# Tuning a minibinder against a DUF3467 protein

The target is a DUF3467 domain-containing protein from a Dehalococcoidia bacterium.

Target sequence: MPEEKEIPEVYSDQFMISGGPYGVLMNLNKSPVEPGPGKVPSTVARVWMSYEHAKMVAFMLCRHIKKMESDGGISFPVPSKVLSSLGIGLEDWEAFWKSPPEFRG

Starting binder: MKAELDIINFMESKDPHTPLFVSASKITVDENLDETLDKQIEAFKEKVRKDFEEVVPDELSEEDKEYYLNQALAMAEQAKYVAYLWYEARQ

Backbone model:
Amino acid sequence: MPEEKEIPEVYSDQFMISGGPYGVLMNLNKSPVEPGPGKVPSTVARVWMSYEHAKMVAFMLCRHIKKMESDGGISFPVPSKVLSSLGIGLEDWEAFWKSPPEFRG
Amino acid sequence: MKAELDIINFMESKDPHTPLFVSASKITVDENLDETLDKQIEAFKEKVRKDFEEVVPDELSEEDKEYYLNQALAMAEQAKYVAYLWYEARQ
């Protein structure tokens, strides 16, 4: 008997991250296909991670994105209004993303 | 017994008519959760309204602004489920 389970592929354009004393939960959500009254985001996946695991995921994603921007000569912009609503200085944001993506080793 | 959850909501902007949105809040999870959660969620929703108003594109129609705001509020409401998930994990 085959024991391979089908691995779902999900699309996500919204998320919620929550961090508590025991780790991190990431809810992956999808916006409604059509706008309308009573239409709400649906949760398509929940991912529980230890803080150590989440730290590595965040680092590896960050490094990958920085490399894509550096190698491709492109930028994945975030509006300055969004940064300011989070208390993030534009100068600090740009310095972070423009720093080298390289990991030597 | 007491835990504070840091909750961050993110909505991706797919085109000029879809606002990119981020909002964050803290939710306290302890033995009094059943008594306090509704008020905490209403406070989070109020923060969402404030944060959304700061970032919503001026060119959106009022109908579209309300639609996207309601999506952000629905995400904040989902924090109720998240709080109970963390509460059960503490057990």

All structures and binding effects described here are predicted by computation, and none has been measured.

1. What happens with aspartate in place of Glu54, serine in place of Asp58 and methionine in place of Gln78? In the starting binder, Glu54 grazes target Lys81 and Ser85, Asp58 has no lasting contact, and Gln78, on the second helix, hydrogen-bonds to target Asn29 and the Pro41 backbone. Result: Predicted affinity is about the same, so the start remains the current lead. Met78 rests against target Asn29, Pro41 and Ser42, perhaps offsetting the lost hydrogen bonds with packing.

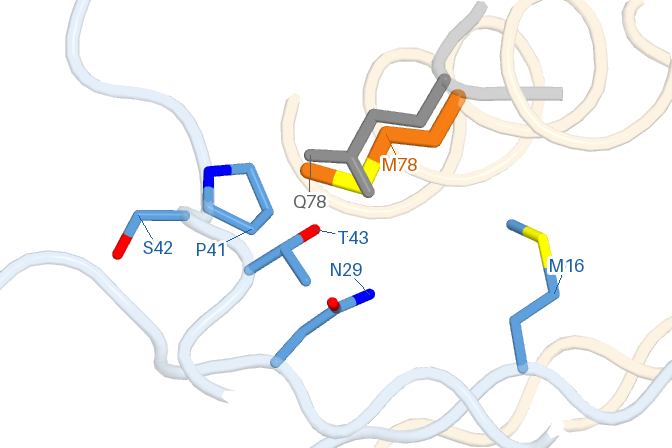
Methionine in place of Gln78 near target Asn29 and Pro41, with the old side chain gray, the new one orange and target residues blue. Here and below, any dashes link polar atoms that lie close in one sampled model; the description keeps to bonds found in a majority of the models.

2. What about phenylalanine in place of Asn9 and glutamate in place of Tyr81? Asn9, on the binder's first strand, only brushes target Phe15 and Met16, while Tyr81, on its second helix, has no stable partner. Result: The predicted effect is positive, and both mutations carry forward. Phe9 lies against target Met16, and Glu81 forms a salt bridge with target Arg46. Either the hydrophobic contact or the charge pairing could account for the gain.

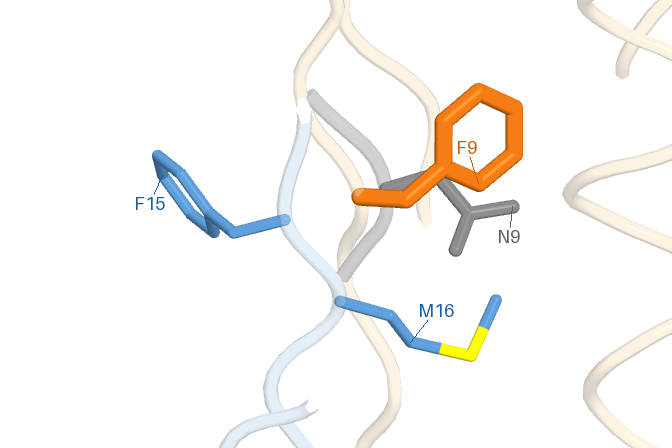
Phenylalanine in place of Asn9, with target Phe15 and Met16.

3. How does lysine in place of Ala89 fare? This alanine, late in the binder's second helix, hydrogen-bonds through its backbone to target Tyr22. Result: No real change in affinity is expected, and alanine stays. Lys89 reaches target Trp48 but gives up the Tyr22 bond, possibly an even trade.

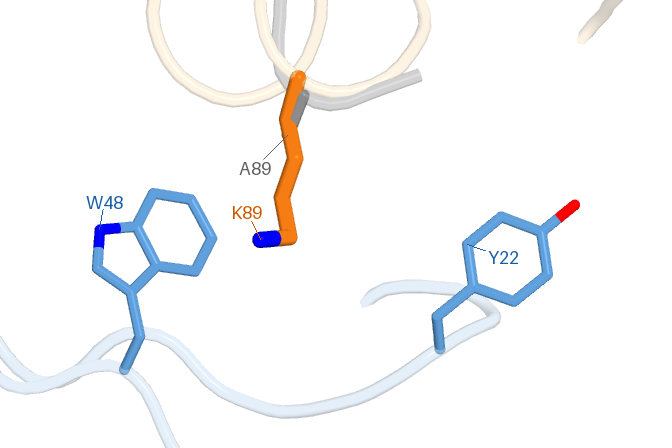
Lysine in place of Ala89, with target Tyr22 and Trp48.

4. What does histidine in place of Trp86 do? From the binder's second helix, tryptophan hydrogen-bonds to target Ser18 and covers Gly20 through Leu25 as well as Trp48. Result: The predicted effect is neutral, and the current lead keeps tryptophan. His86 touches less of the target but still bonds to Ser18, while binder Val82 meets target Leu25. These contacts may compensate for the smaller ring.

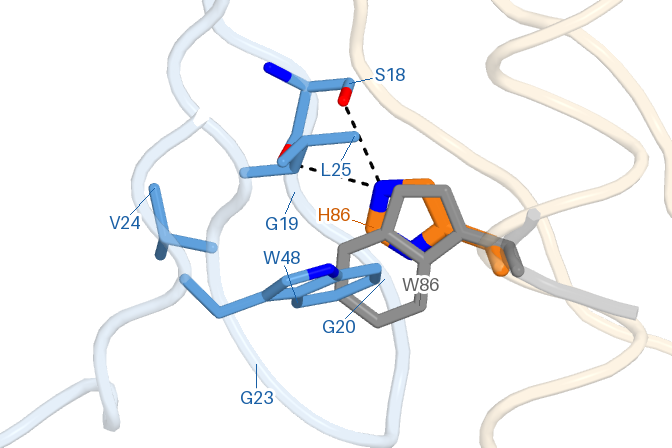
Histidine in place of Trp86, with target Ser18, Leu25 and Trp48.

5. What follows from tyrosine in place of Leu5 and valine in place of Ile8? On the binder's first strand, Leu5 skims target Gly19 and Gly20, and Ile8 pairs backbones with target Ile17. Result: This candidate is expected to reduce affinity and is dropped. Tyr5 lies along target Gly19 to Pro21, and Val8 keeps the backbone bond. Elsewhere, binder Lys14, Leu20 and Met75 lose packing against target Asp13, Val82 and Asn29, respectively, suggesting that one or both mutations disturb the wider fit.

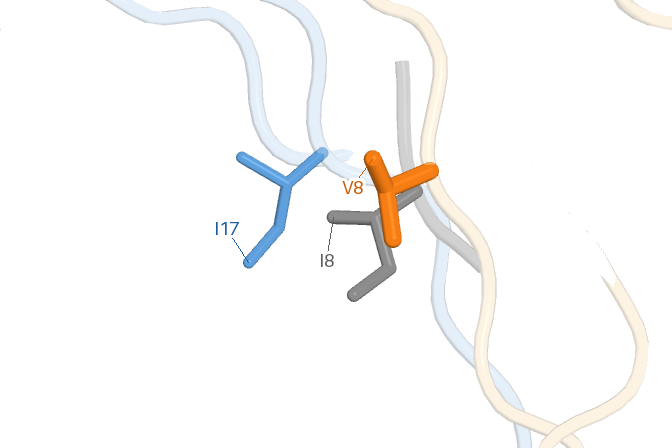
Valine in place of Ile8, with target Ile17.

6. How about phenylalanine in place of Leu85? This leucine on the binder's second helix sits against target Arg46 and Trp48. Result: The predicted effect is negative, so leucine stays. Phe85 touches target Leu25 and Trp48 but leaves Arg46, and binder Ile7 loses target Ser18. The flat, bulky ring may fit here less well than an aliphatic side chain.

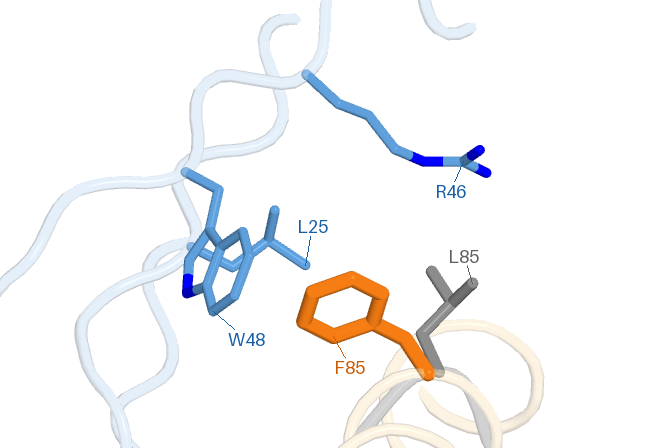
Phenylalanine in place of Leu85, with target Leu25, Arg46 and Trp48.

7. What comes of alanine in place of Val22? From the binder's second strand, valine contacts Val82 and Leu86 on a target helix. Result: The mutation is expected to enhance affinity and joins the current lead. Ala22 still touches Leu86 and adds a backbone hydrogen bond to target Ser85, which binder Lys47 and Asp51 now also engage. A smaller side chain probably lets the target helix settle closer.

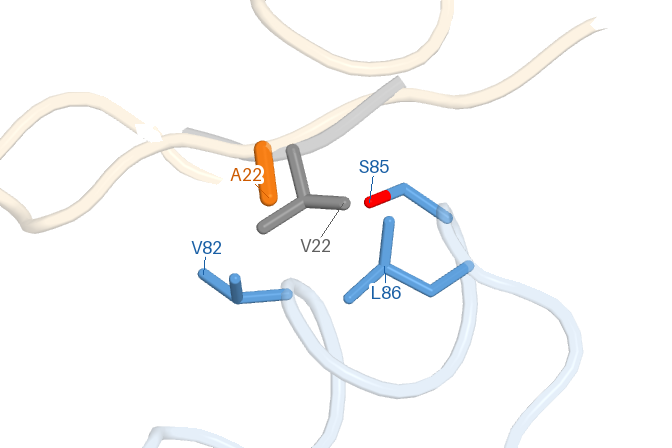
Alanine in place of Val22, with target Val82, Ser85 and Leu86.

8. What happens with glutamate in place of Ile8, glutamate in place of Lys39 and leucine in place of Arg90? Binder Ile8 touches target Ile17 and Leu86, Lys39 on the first helix has no regular contact, and Arg90 on the second grazes target Tyr22. Result: Together they have a positive predicted effect, and all three are kept. Leu90 nestles against target Pro21 and Tyr22. Glu8 retains the backbone bond to Ile17 but loses packing there, and binder Ala22 loses its bond to target Ser85. The hydrophobic contact at Leu90 is a plausible cause, though it is not isolated.

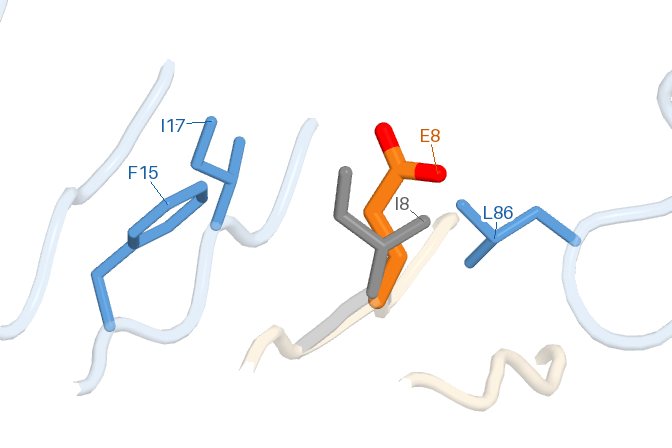
Glutamate in place of Ile8, with target Phe15, Ile17 and Leu86.

9. What about isoleucine in place of Glu8 and asparagine in place of Asp51? Binder Glu8 pairs with target Ile17 and touches Leu86, while Asp51, on the first helix, meets target Ser85. Result: Predicted affinity holds level, and neither mutation is adopted. Ile8 regains packing with Ile17 but leaves Leu86, and Asn51 still meets Ser85. This hints that Glu8 is not essential to the previous gain, although the second mutation clouds the comparison.

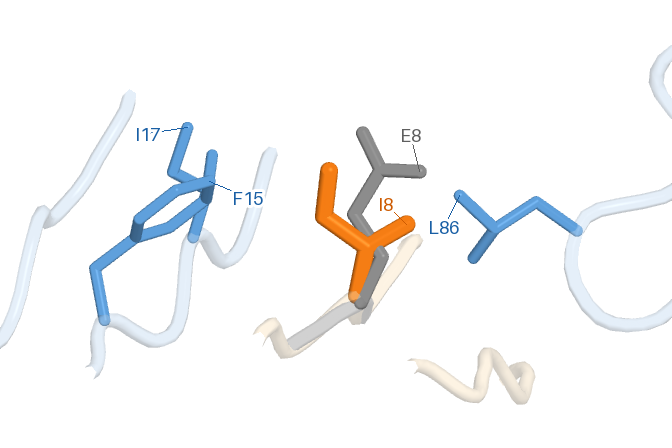
Isoleucine in place of Glu8, with target Phe15, Ile17 and Leu86.

10. How does isoleucine in place of Leu85 compare? In the current lead, this leucine contacts target Leu25, Arg46 and Trp48. Result: The predicted effect is neutral, leaving leucine in place. Ile85 loses Leu25 but holds Arg46 and Trp48. Since phenylalanine loses Arg46, an aliphatic side chain that spans Arg46 and Trp48 may be what matters.

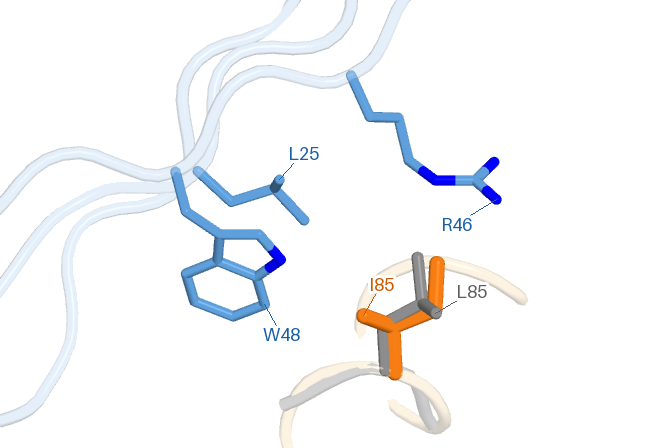
Isoleucine in place of Leu85, with target Leu25, Arg46 and Trp48.

11. What does serine in place of Phe10 do? On the binder's first strand, Phe10 pairs backbones with target Phe15 and also leans against it. Result: Serine is expected to reduce affinity and is set aside. Ser10 keeps both kinds of contact, so these alone do not explain the drop. A small polar side chain probably buries less of Phe15 than an aromatic ring does.

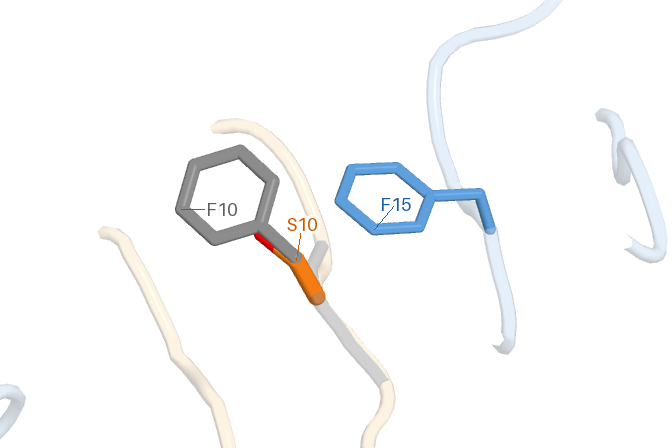
Serine in place of Phe10, with target Phe15.

12. What follows from glutamine in place of Glu4? This residue on the binder's first strand only skims target Gly19 and Gly20. Result: Expected affinity is essentially unchanged, and the current lead stands. Gln4 is just as peripheral, which may be why removing the charge matters little.

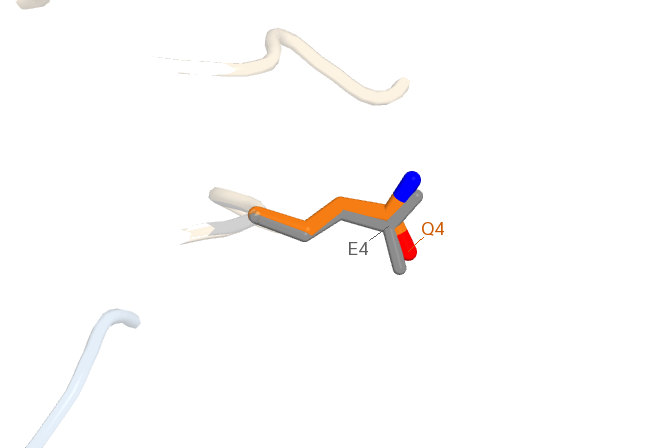
Glutamine in place of Glu4, with no target residue near enough to draw.

13. How about phenylalanine in place of Leu5, lysine in place of Glu12 and proline in place of Lys14? Binder Leu5 brushes target Gly19 and Gly20. In the loop after the first strand, Glu12 and Lys14 both rest against target Asp13, and Lys14 hydrogen-bonds to target Tyr11. Result: The predicted effect is strongly negative, and all three are discarded. Phe5 reaches target Gly20 and Pro21, but Lys12 keeps only the backbone bond to Asp13, and Pro14 has no lasting contact. The loop's lost grip is a likely cause, perhaps compounded by proline's rigid backbone, but no single mutation can be blamed.

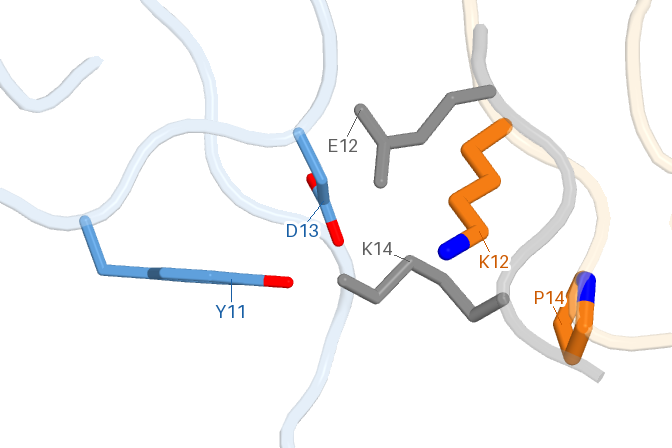
Lysine in place of Glu12 and proline in place of Lys14, with target Tyr11 and Asp13.

14. What comes of leucine in place of Ile7? This isoleucine on the binder's first strand lies against target Met16 and Ser18. Result: The swap is predicted to be neutral, so isoleucine remains. Leu7 touches the same residues, suggesting that either hydrophobic shape fits.

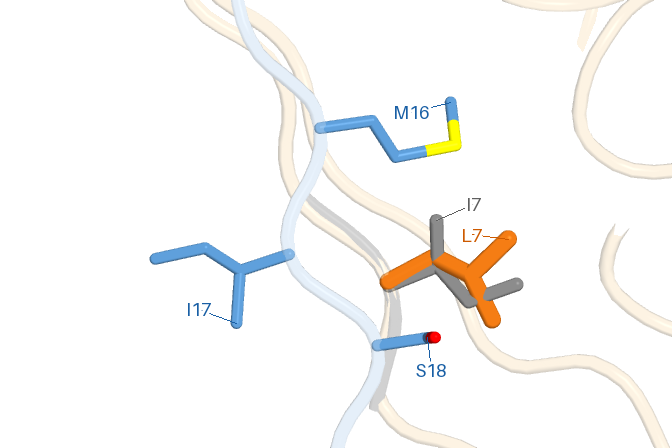
Leucine in place of Ile7, with target Met16, Ile17 and Ser18.

15. How does leucine in place of Glu4 fare? Binder Glu4 has only glancing contact with target Gly19 and Gly20. Result: Predicted affinity hardly moves, and glutamate stays. Leu4 makes the same faint contact, apparently finding no hydrophobic surface to cover.

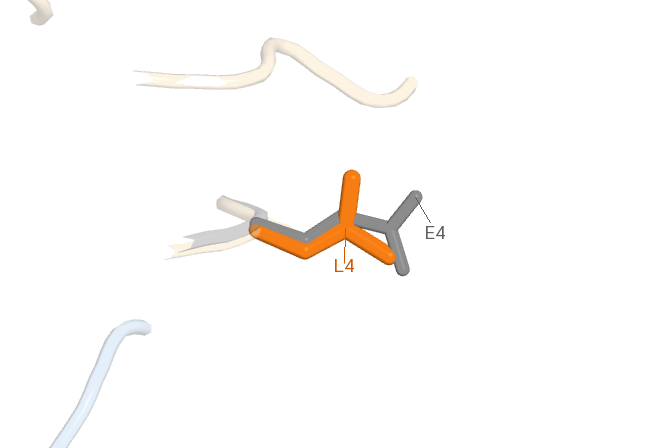
Leucine in place of Glu4, with no target residue close enough to show.

16. What happens with lysine in place of Ala3 and histidine in place of Trp86? Ala3, on the binder's first strand, touches target Pro21, while Trp86 bonds to target Ser18 and spreads over the Gly20 turn, Leu25 and Trp48. Result: The pair is expected to reduce affinity and is not kept. Lys3 still touches Pro21, His86 contacts only Ser18 and Trp48, and binder Ala89 loses target Trp48. Histidine alone is neutral in candidate 4, so the cost may come from lysine, from the combination, or from histidine suiting this later lead less well.

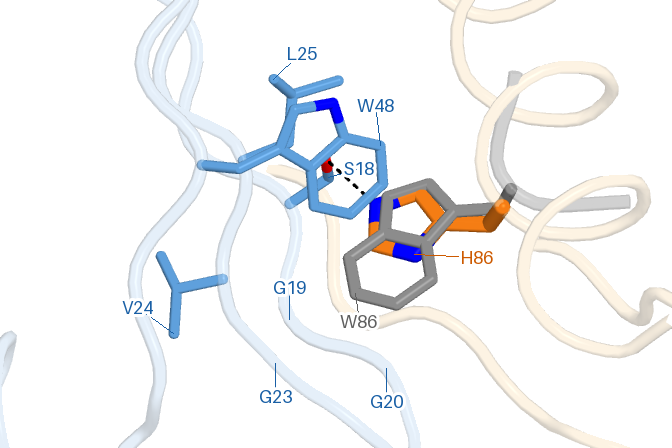
Histidine in place of Trp86, with target Ser18, Gly20, Leu25 and Trp48.

The best design overall is candidate 8, which is expected to enhance affinity greatly over the start and has a confidently predicted interface. It differs from the starting binder in carrying Glu8, Phe9, Ala22, Glu39, Glu81 and Leu90.

Final binder: MKAELDIEFFMESKDPHTPLFASASKITVDENLDETLDEQIEAFKEKVRKDFEEVVPDELSEEDKEYYLNQALAMAEQAKEVAYLWYEALQ

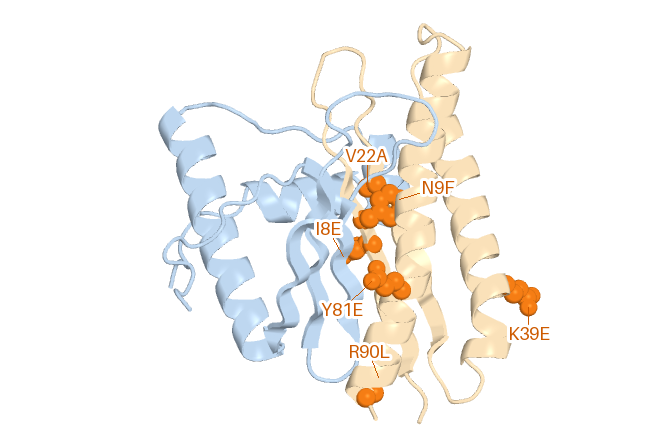
The whole final complex, with the target pale blue, the binder pale orange and side chains that differ from the start as orange spheres.

Against this target, the predictions favor a binder strand whose backbone pairs with target Gly19, Ile17, Phe15 and Asp13 through positions 6, 8, 10 and 12. Along it, they favor phenylalanine over serine at 10 and accept isoleucine or leucine at 7. Binder Phe9 covers target Met16, though it shares its credit with Glu81. At binder position 22, facing the target helix, a small alanine is preferred to valine.

On the binder's second helix, the favored design has glutamate at 81 opposite target Arg46, an aliphatic side chain at 85, a hydrogen-bonding ring at 86 beside target Ser18, and leucine at 90 against target Pro21 and Tyr22. Binder position 4 tolerates varied chemistry. The predictions argue against phenylalanine at binder position 85 and, less certainly because the mutations come in groups, against aromatics at 5, lysine at 3 alongside histidine at 86, and disrupting the Glu12 to Lys14 loop.